# Mutating an antibody Fv against a DUF4031 domain-containing protein

## The starting pose

The starting design is an antibody Fv modelled against a DUF4031 domain-containing protein, or possibly one domain of it. All structures and outcomes here come from computational predictions evaluated at the interface, not from measurements.

Target sequence: MTVYIDPPTWPGHGRMWSHLVSDVSFEELHAFAASIGCPLRAFERDHYDVPEARYADAVRAGAREVGSKEIVRRITEAGLRRPKGRPAPPDVGRSALP

Starting Fv: VH: EVQLVESGGGLVQPGGSLRLSCATSGYTAPISILHWMRQAPGKGLEWVAGIITDNGFTSYADSVKGRFTISVDKSKNTLYLQMNSLRAEDTAVYYCARVDFYVSSGKQILSAVWGQGTLVTVSS VL: DIQMTQSPSSLSASVGDRVTITCRASQDIDGNLNWYQQKPGKAPKLLIYYASSLQSGVPSRFSGSGSGTDYTLTISSLQPEDFATYYCQQQRSPELTFGAGTKVEIK

A model of the two together, with the target as the first chain:
């Protein structure tokens, strides 16, 4: 139980987005994202931005559905949290974790 | 070096059961997907089922849902396919395959290795 | 399920010919397409992954291209060992699907 996703409720670029994380390693996260067809360009510091069209694929591949606060808590406890150095604009087609 | 060896194929009557095994090498990727694929005589390739080795999550082709069960025993490095309620259309060579996903030098890499197959014949 | 339509189903070609095989997905697969080669009595062998990335050990005469729904495998100069059946396969979703195959035969 190592990959988590929050609901696709984050707006951007005319669509809704989820955050996909691992509480084990970035290597696991990259492998899981690749297994559901997510491109590497969707990776942002400590998570993948997943469009709502791929949300069901992530859940069917075993990502655990959790809230956004739990996402941050789990990657912080795992030592994988990479907070942005400066706030990213929320309207650039992907969502930053708080 | 990854090697996959299938066993357990044979002749079985319709409605019967059979369990296939696939001996796998140890796991080196953070996440691998183990698959069963099949190929009916003279026909193309068909995906049957997959299992993510890390979390045990499974998926099935509609044609086998409720009849086939994929599983892995990590302690024995062995993939299984339990086939129940077999039908004539399940006649095929069954392959196991391992697909590794990772990133190296800023690129997404996929590695896929297939076994040599085991024949299952369902005939009255 | 994402349907893969592969064409042609067979072709005849001579050594040295340029061969092109096409594959169309029923929906956008965002480059999540692999190409396999299979010889009679043998397991399939991965040639190309992610539409255009050449697997280690595969000769450079093989190339892949395409995006969205339309993908192409090209063999620039056919060699005697290239007579085989070729399959495309999508991995956009966990439910994998293959094209019906293209048999490449000696003319």
């Amino acid at each position: 139980m190592t990959v988590y996703i929050d609901p696709p409720t984050w707006p951007g670029h005319g669509r809704m987005w989820s955050h996909l994380v691992s509480d084990v390693s970035f290597e696991e996260l990259h492998a899981f994202a690749a297994s559901i067809g997510c491109p590497l360009r969707a990776f942002e510091r400590d998570h993948y931005d997943v469009p709502e069209a791929r949300y069901a694929d992530a859940v069917r591949a075993g990502a655990r559905e959790v809230g956004s606060k739990e996402i941050v808590r789990r990657i912080t406890e795992a030592g994988l949290r990479r907070p942005k150095g400066r706030p990213a604009p929320p309207d650039v087609g992907r969502s930053a974790l708080p | 070096e990854v090697q996959l060896v299938e066993s357990g194929g044979g002749l079985v009557q319709p409605g019967g059961s059979l369990r296939l095994s696939c001996a796998t090498s140890g796991y080196t990727a953070p996440i691998s997907i183990l698959h069963w694929m099949r190929q009916a005589p003279g026909k193309g390739l068909e995906w049957v089922a997959g299992i993510i080795t890390d979390n045990g999550f499974t998926s099935y082709a509609d044609s086998v849902k409720g009849r086939f069960t994929i599983s892995v025993d990590k302690s024995k490095n062995t993939l299984y396919l339990q086939m129940n309620s077999l039908r004539a259309e399940d006649t095929a060579v069954y392959y196991c395959a391992r697909v590794d996903f990772y990133v190296s030098s800023g690129k997404q890499i996929l590695s896929a290795v297939w076994g040599q197959g085991t024949l299952v014949t369902v005939s009255s | 399920d994402i349907q893969m339509t592969q064409s042609p189903s067979s072709l005849s070609a001579s050594v040295g010919d340029r061969v092109t095989i096409t594959c169309r997905a029923s929906q956008d697969i965002d480059g999540n397409l692999n190409w396999y080669q299979q010889k009679p009595g043998k397991a399939p062998k991965l040639l190309i992954y992610y539409a255009s990335s050449l697997q280690s050990g595969v000769p450079s005469r093989f190339s892949g291209s395409g995006s969205g729904t339309d993908y192409t495998l090209t063999i620039s100069s056919l060699q005697p060992e290239d007579f085989a059946t070729y399959y495309c396969q999508q991995q956009r979703s966990p439910e994998l699907t293959f094209g019906a195959g293209t048999k490449v035969e000696i003319k």

HC and LC mark the binder's heavy and light chains, each numbered sequentially rather than by an antibody scheme.

HC P30, I31, F101 and V103 rest along the target helix spanning E27 to S35. The target's G37–L40 stretch offers backbone hydrogen bonds to HC Q108 and LC N32, while HC CDR2 covers target A61 and G62. The LC supplies salt bridges: D30 to target R41 and R54, R92 to target D57, and E95 to target R60. This design is the first running best, the one each mutant is built on and compared with.

## HC CDR3 and LC CDR3

Given HC Q108F, the mutant is expected to fall short of the running best in binding. The glutamine hydrogen-bonds to the backbone of target C38 and L40 and packs against P39 and L40. With phenylalanine, no reliable pose emerges, plausibly because the ring has no polar group to offer that backbone. Q108 stays.

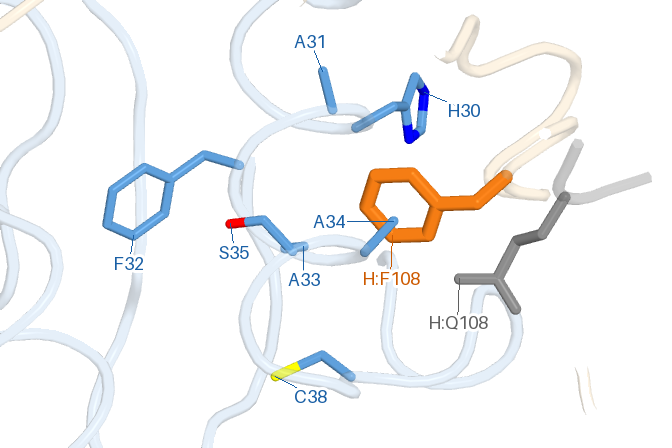
HC Q108F laid onto the earlier pose near target H30–S35 and C38, with the old side chain gray, the new one orange and target residues blue. In every panel, a dashed line is a polar contact in that particular model; the text follows the consensus of the predictions, so the two can differ.

LC S93F is predicted to enhance affinity. The serine only grazes target D57, whereas F93 packs against target A61 and makes a main-chain hydrogen bond with target S35. The salt bridges from LC R92 and E95 disappear, so a better-seated loop with nonpolar contact seems to outweigh them. The mutation is carried forward.

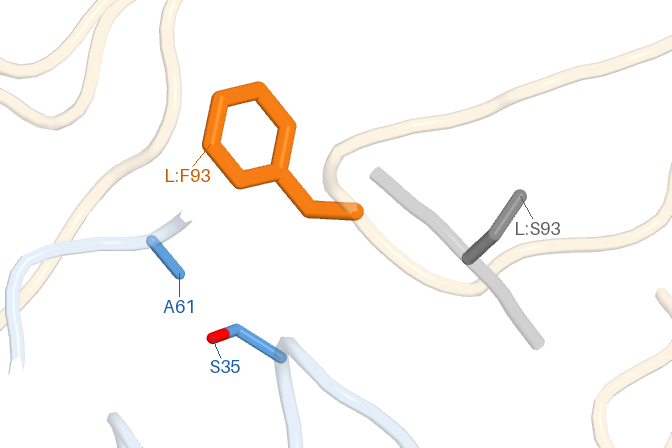
LC S93F beside target S35 and A61, with the old binder laid onto the new pose.

## The heavy-chain loops

The modelled consequence of HC I31R/I52R/D54T is greatly weakened binding. Beforehand, I31 lies against target E28, A31 and F32, I52 lies against target A61, and D54 sits near the like-charged target E28. The mutant has no dependable pose. Long, charged arginines probably suit these largely nonpolar patches poorly, although no single mutation can be blamed. The set is dropped.

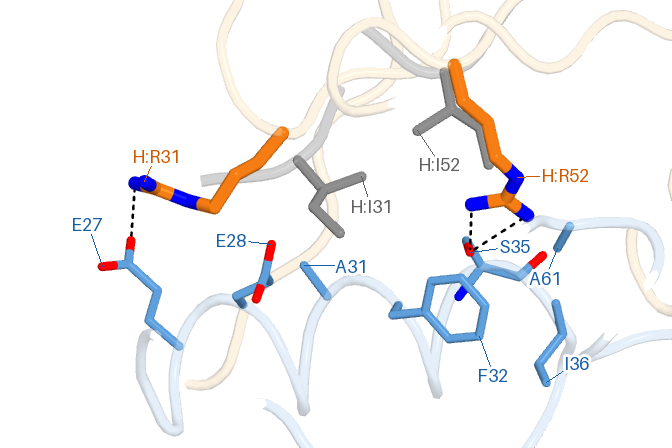
HC I31R and I52R near target E27, E28, A31, F32, S35, I36 and A61.

What HC D54H/V103F/Q108Y does to predicted binding is improve it. H54 removes the negative charge beside target E28 and hydrogen-bonds to the backbone of target A61. F103 covers target H30 and L40, as the valine did. Y108 keeps the bond to the target's C38 backbone and the packing on P39 and L40, and adds packing on H30 and A34 and a hydrogen bond to Y48. Elsewhere, LC E95 regains its salt bridge and LC F93 leaves target A61.

Tyrosine offers both a ring and a hydrogen-bond donor, which may be why it fits where phenylalanine does not. The gain belongs to the whole set, however, and all three mutations are kept.

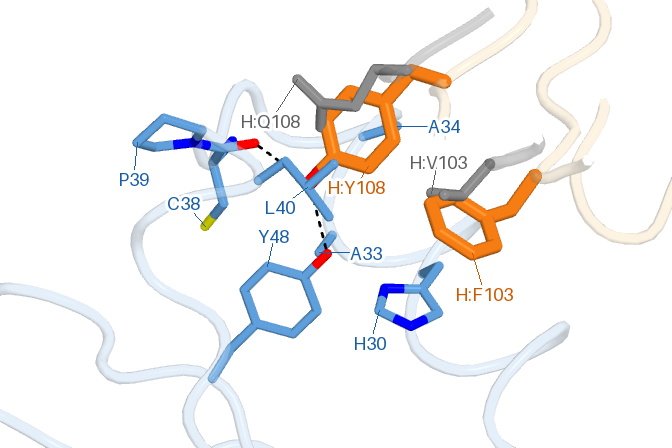
HC Q108Y and V103F among target H30, A33, A34, C38, P39, L40 and Y48.

## LC CDR1, LC CDR2 and the CDR3 loops

With LC D30Y, expected binding falls far below the running best. The aspartate packs against target P39 and pairs with target R41 and R54. The tyrosine only leans on R54, and new packing between LC Y50 and target A34 does not compensate. The bulky ring may fit poorly here, and the mutant does not show how much the lost charge matters. D30 remains.

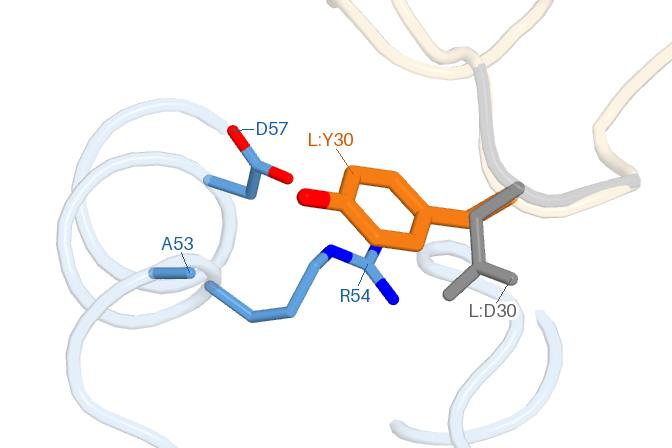
LC D30Y near target A53, R54 and D57, with the old binder laid onto the new pose.

HC S105T/Y108D with LC P94L is predicted to reduce affinity sharply, and no trustworthy pose is found. HC S105 has no stable contact to lose, and LC P94 packs against target R60. The likeliest cause is Y108D, since a short carboxylate can neither cover the tyrosine's surface nor donate hydrogen bonds. That is not tested separately, and all three are discarded.

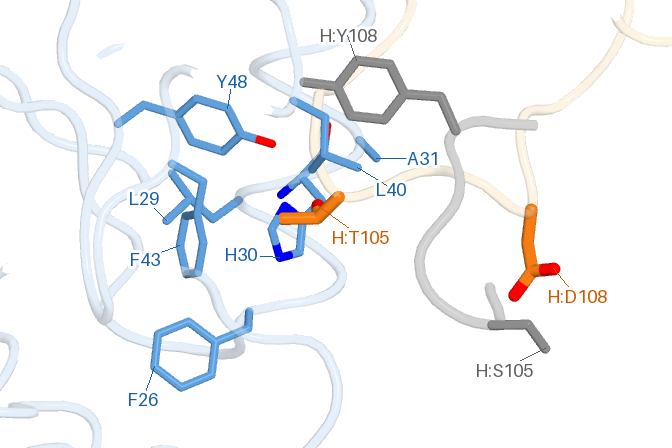
HC Y108D and S105T laid onto the earlier pose near target F26, L29, H30, A31, L40, F43 and Y48.

The computed consequence of HC K107Q is stronger binding. Neither the lysine nor the glutamine touches the target consistently, so the contacts do not explain the gain. Q107 joins the running best.

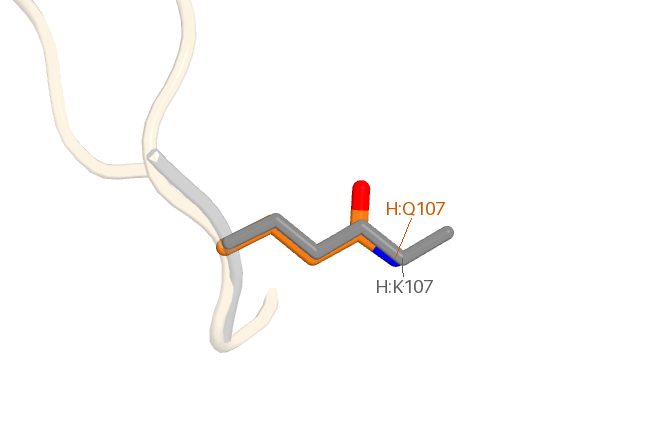
HC K107Q, with no target residue close enough to be drawn.

HC F101L lowers predicted binding by a large margin. The phenylalanine lies across target A31, A34 and S35, and with leucine the complex has no reliable pose. Such small side chains leave a shallow helix face, which a broad ring probably covers better than a branched chain. F101 stays.

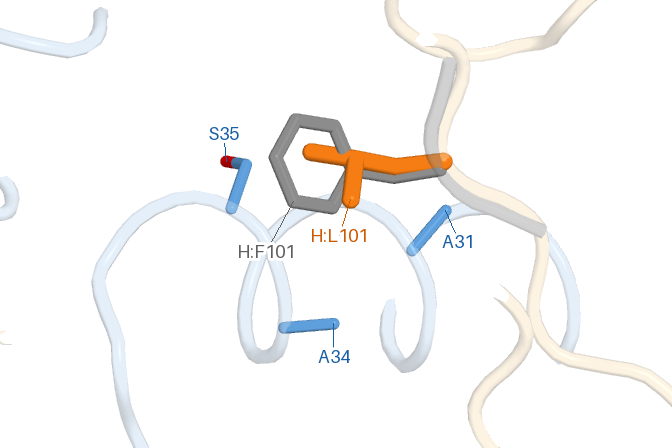
HC F101L laid onto the earlier pose beside target A31, A34 and S35.

Given LC Y50W/F93Y/P94Y, the mutant is expected to bind far less well. In the running best, Y50 hydrogen-bonds to the backbone of target A34, F93 packs against target I36, D57 and A61, and P94 skims target D57 and R60. The mutant cannot be placed with confidence. Every mutation adds bulk, so crowding is one possible explanation. None is retained.

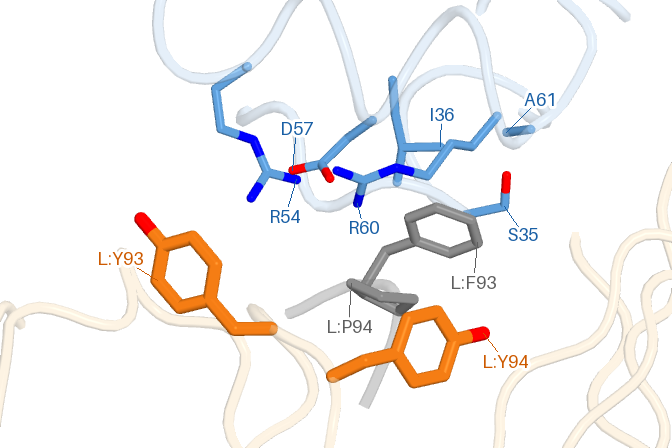
LC F93Y and P94Y laid onto the earlier pose near target S35, I36, R54, D57, R60 and A61.

HC F101T is predicted to be strongly affinity-reducing. Threonine still reaches target A34 but gives up A31 and S35. Together with the leucine result, this suggests that the position needs the breadth of a ring, and F101 is again kept.

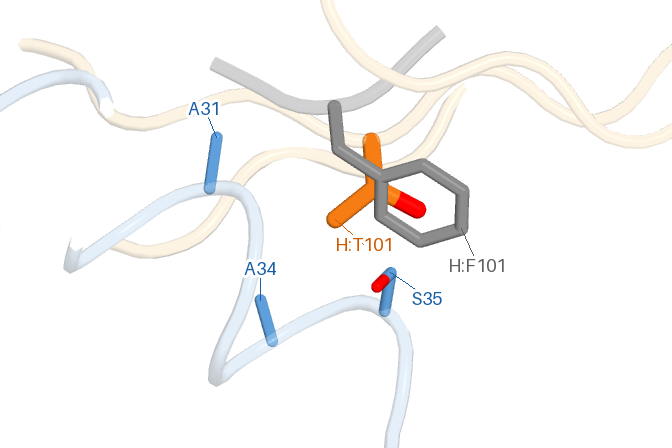
HC F101T beside target A31, A34 and S35.

The modelled result of LC D30I/R92Y/P94V is strengthened binding. I30 trades the salt bridge with target R41 for packing on target P39. Y92 still lies against target R54, now without a like charge, and adds packing and a main-chain hydrogen bond at target G37. V94 makes no lasting contact, and LC Y50 loses its bond to target A34.

The gain cannot be divided among the mutations, but it shows that LC position 30 need not be acidic in this setting. That makes shape a more likely problem for the earlier tyrosine. All three are carried forward.

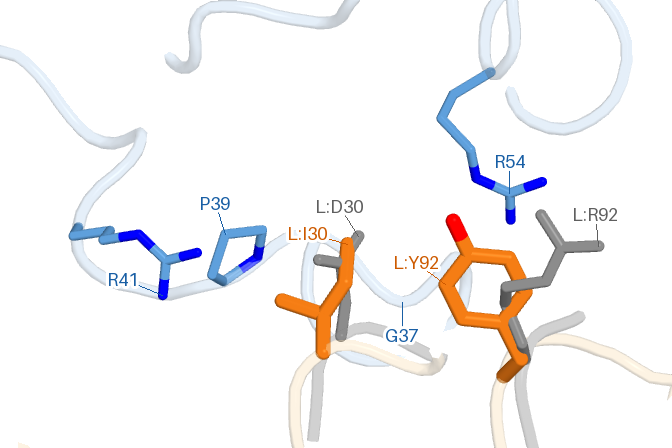
LC R92Y and D30I around target G37, P39, R41 and R54.

## Around target G37 and R54–A61

What HC G106D with LC Y50R/Y92R does to predicted binding is essentially nothing. HC position 106 only brushes target L40 either way, and LC R50 loses a marginal contact with target A34. LC R92 brings back the like charge near target R54 but keeps its packing there and the main-chain bond to target G37. That bond may matter more than the ring itself. The running best is unchanged.

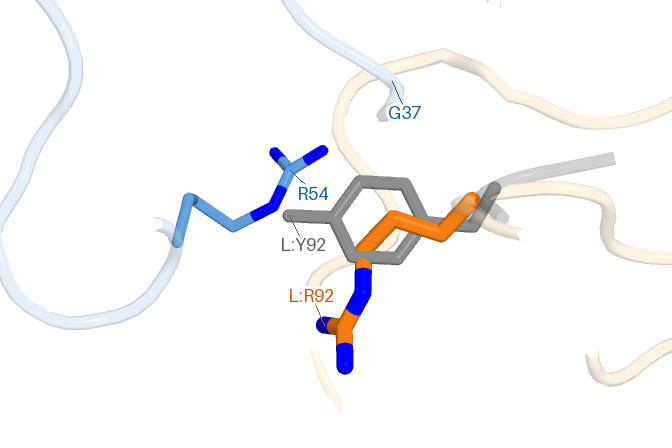
LC Y92R beside target G37 and R54.

With HC F57M and LC Y50A/F93L, the mutant is expected to trail the running best. HC M57 preserves packing on target R60, and LC A50 has no stable contact. LC L93 leaves target I36 and D57 and rests on R60 and A61. LC Y92 gains contact with target D57 and LC E95 pairs with target R60, but LC I30 loses target P39 and LC N32 loses target G37. The weaker hold on that loop may explain the decline, and the set is dropped.

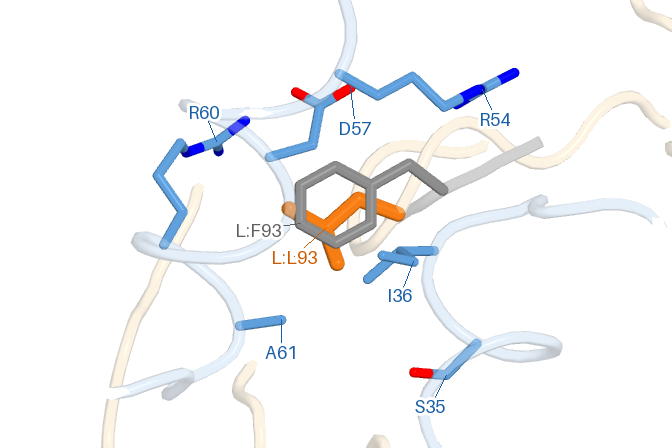
LC F93L near target S35, I36, R54, D57, R60 and A61.

HC P30K/F57W with LC F93L is predicted to reduce affinity. HC K30 gives up the proline's packing on target A31, while HC W57 stays on target R60. LC L93 keeps target I36 and D57 but loses A61, and LC Y92 swaps its contacts with target G37 for D57. Both mutants containing F93L lose contacts at G37, so the phenylalanine may help position the LC, though neither isolates it. These mutations are not kept.

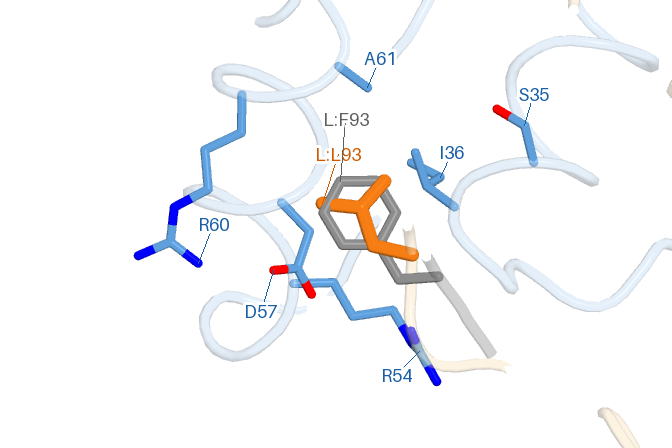
LC F93L with target S35, I36, R54, D57, R60 and A61.

## Around target A31 and P39

The computed consequence of HC Y102F is preserved binding. Either ring makes only glancing contact with target A31, so the hydroxyl appears to contribute little. Y102 stays.

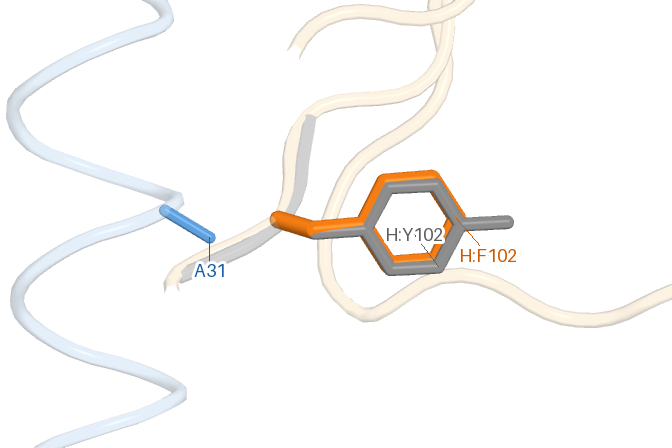
HC Y102F beside target A31.

LC I30L leaves predicted binding about where it is. Isoleucine packs against target P39, while leucine lightly touches target G37, P39 and R41. The site seems to accept either branching pattern at this size, and I30 is retained.

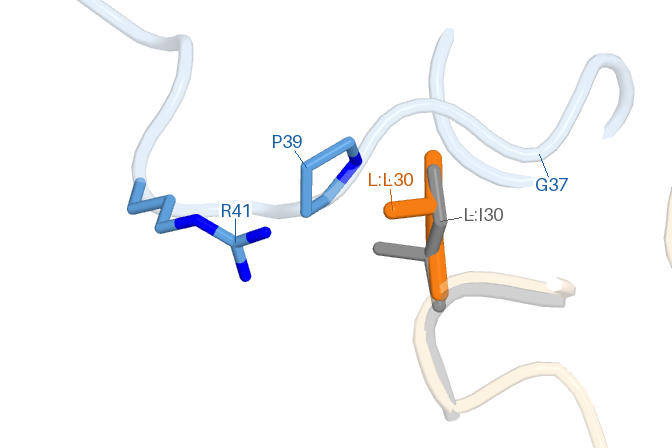
LC I30L near target G37, P39 and R41.

Given HC P30F/I31F/H54G, expected binding falls short of the running best. F30 adds target E28 to the contact with A31. F31 keeps target F32 and gains S35 but loses M1 and A31. G54 loses the histidine's packing on target M1 and its bond to the A61 backbone. The added rings apparently do not make up for these losses, and the set is discarded.

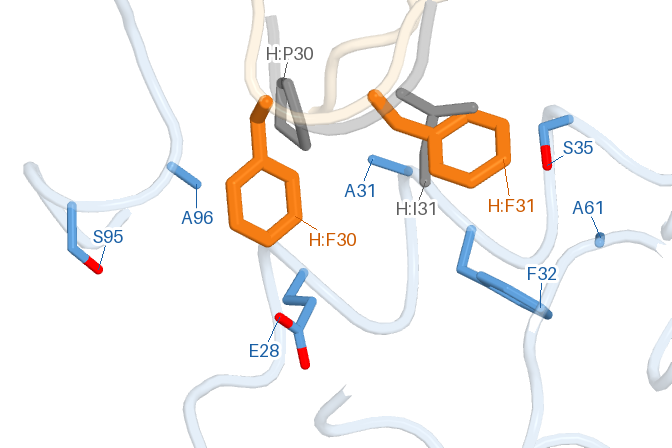
HC I31F and P30F near target E28, A31, F32, S35, A61, S95 and A96.

## The resulting complex

The overall best design carries HC D54H/V103F/K107Q/Q108Y and LC D30I/R92Y/S93F/P94V. It is predicted to bind far better than the start, with a confidently modelled interface.

Final Fv: VH: EVQLVESGGGLVQPGGSLRLSCATSGYTAPISILHWMRQAPGKGLEWVAGIITHNGFTSYADSVKGRFTISVDKSKNTLYLQMNSLRAEDTAVYYCARVDFYFSSGQYILSAVWGQGTLVTVSS VL: DIQMTQSPSSLSASVGDRVTITCRASQDIIGNLNWYQQKPGKAPKLLIYYASSLQSGVPSRFSGSGSGTDYTLTISSLQPEDFATYYCQQQYFVELTFGAGTKVEIK

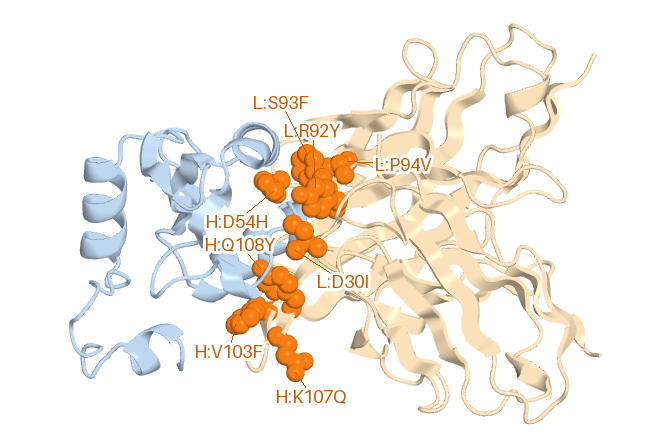
The whole final complex, with the target pale blue, the binder pale orange and side chains that differ from the start as orange spheres.

## What this target wants

The predictions favor broad packing on the target's H30–S35 helix, combined with hydrogen bonds to the backbone of its G37–L40 stretch. The clearest preference is for phenylalanine at HC 101, over target A31, A34 and S35. HC 108 appears to need a hydrogen-bond donor, and tyrosine also reaches target Y48 while packing beside HC F103.

On the LC, the models favor phenylalanine at 93 against target I36, D57 and A61, and a medium aliphatic residue at 30 near target P39. LC N32 and the main chain of LC 92 hold target G37. Nonpolar HC I31 and I52 and the hydrogen-bonding HC H54 cover the area around target F32 and A61. Glutamine is favored over lysine at HC 107 for no evident reason.

The predictions argue against smaller residues at HC 101, phenylalanine at HC 108 and tyrosine at LC 30. With less certainty, since they appear only in combinations, they also disfavor aspartate at HC 108, arginines at HC 31 and 52, leucine at LC 93, and extra bulk across LC 50, 93 and 94. Although the target presents several charged residues, the best modelled interface does without the starting salt bridges.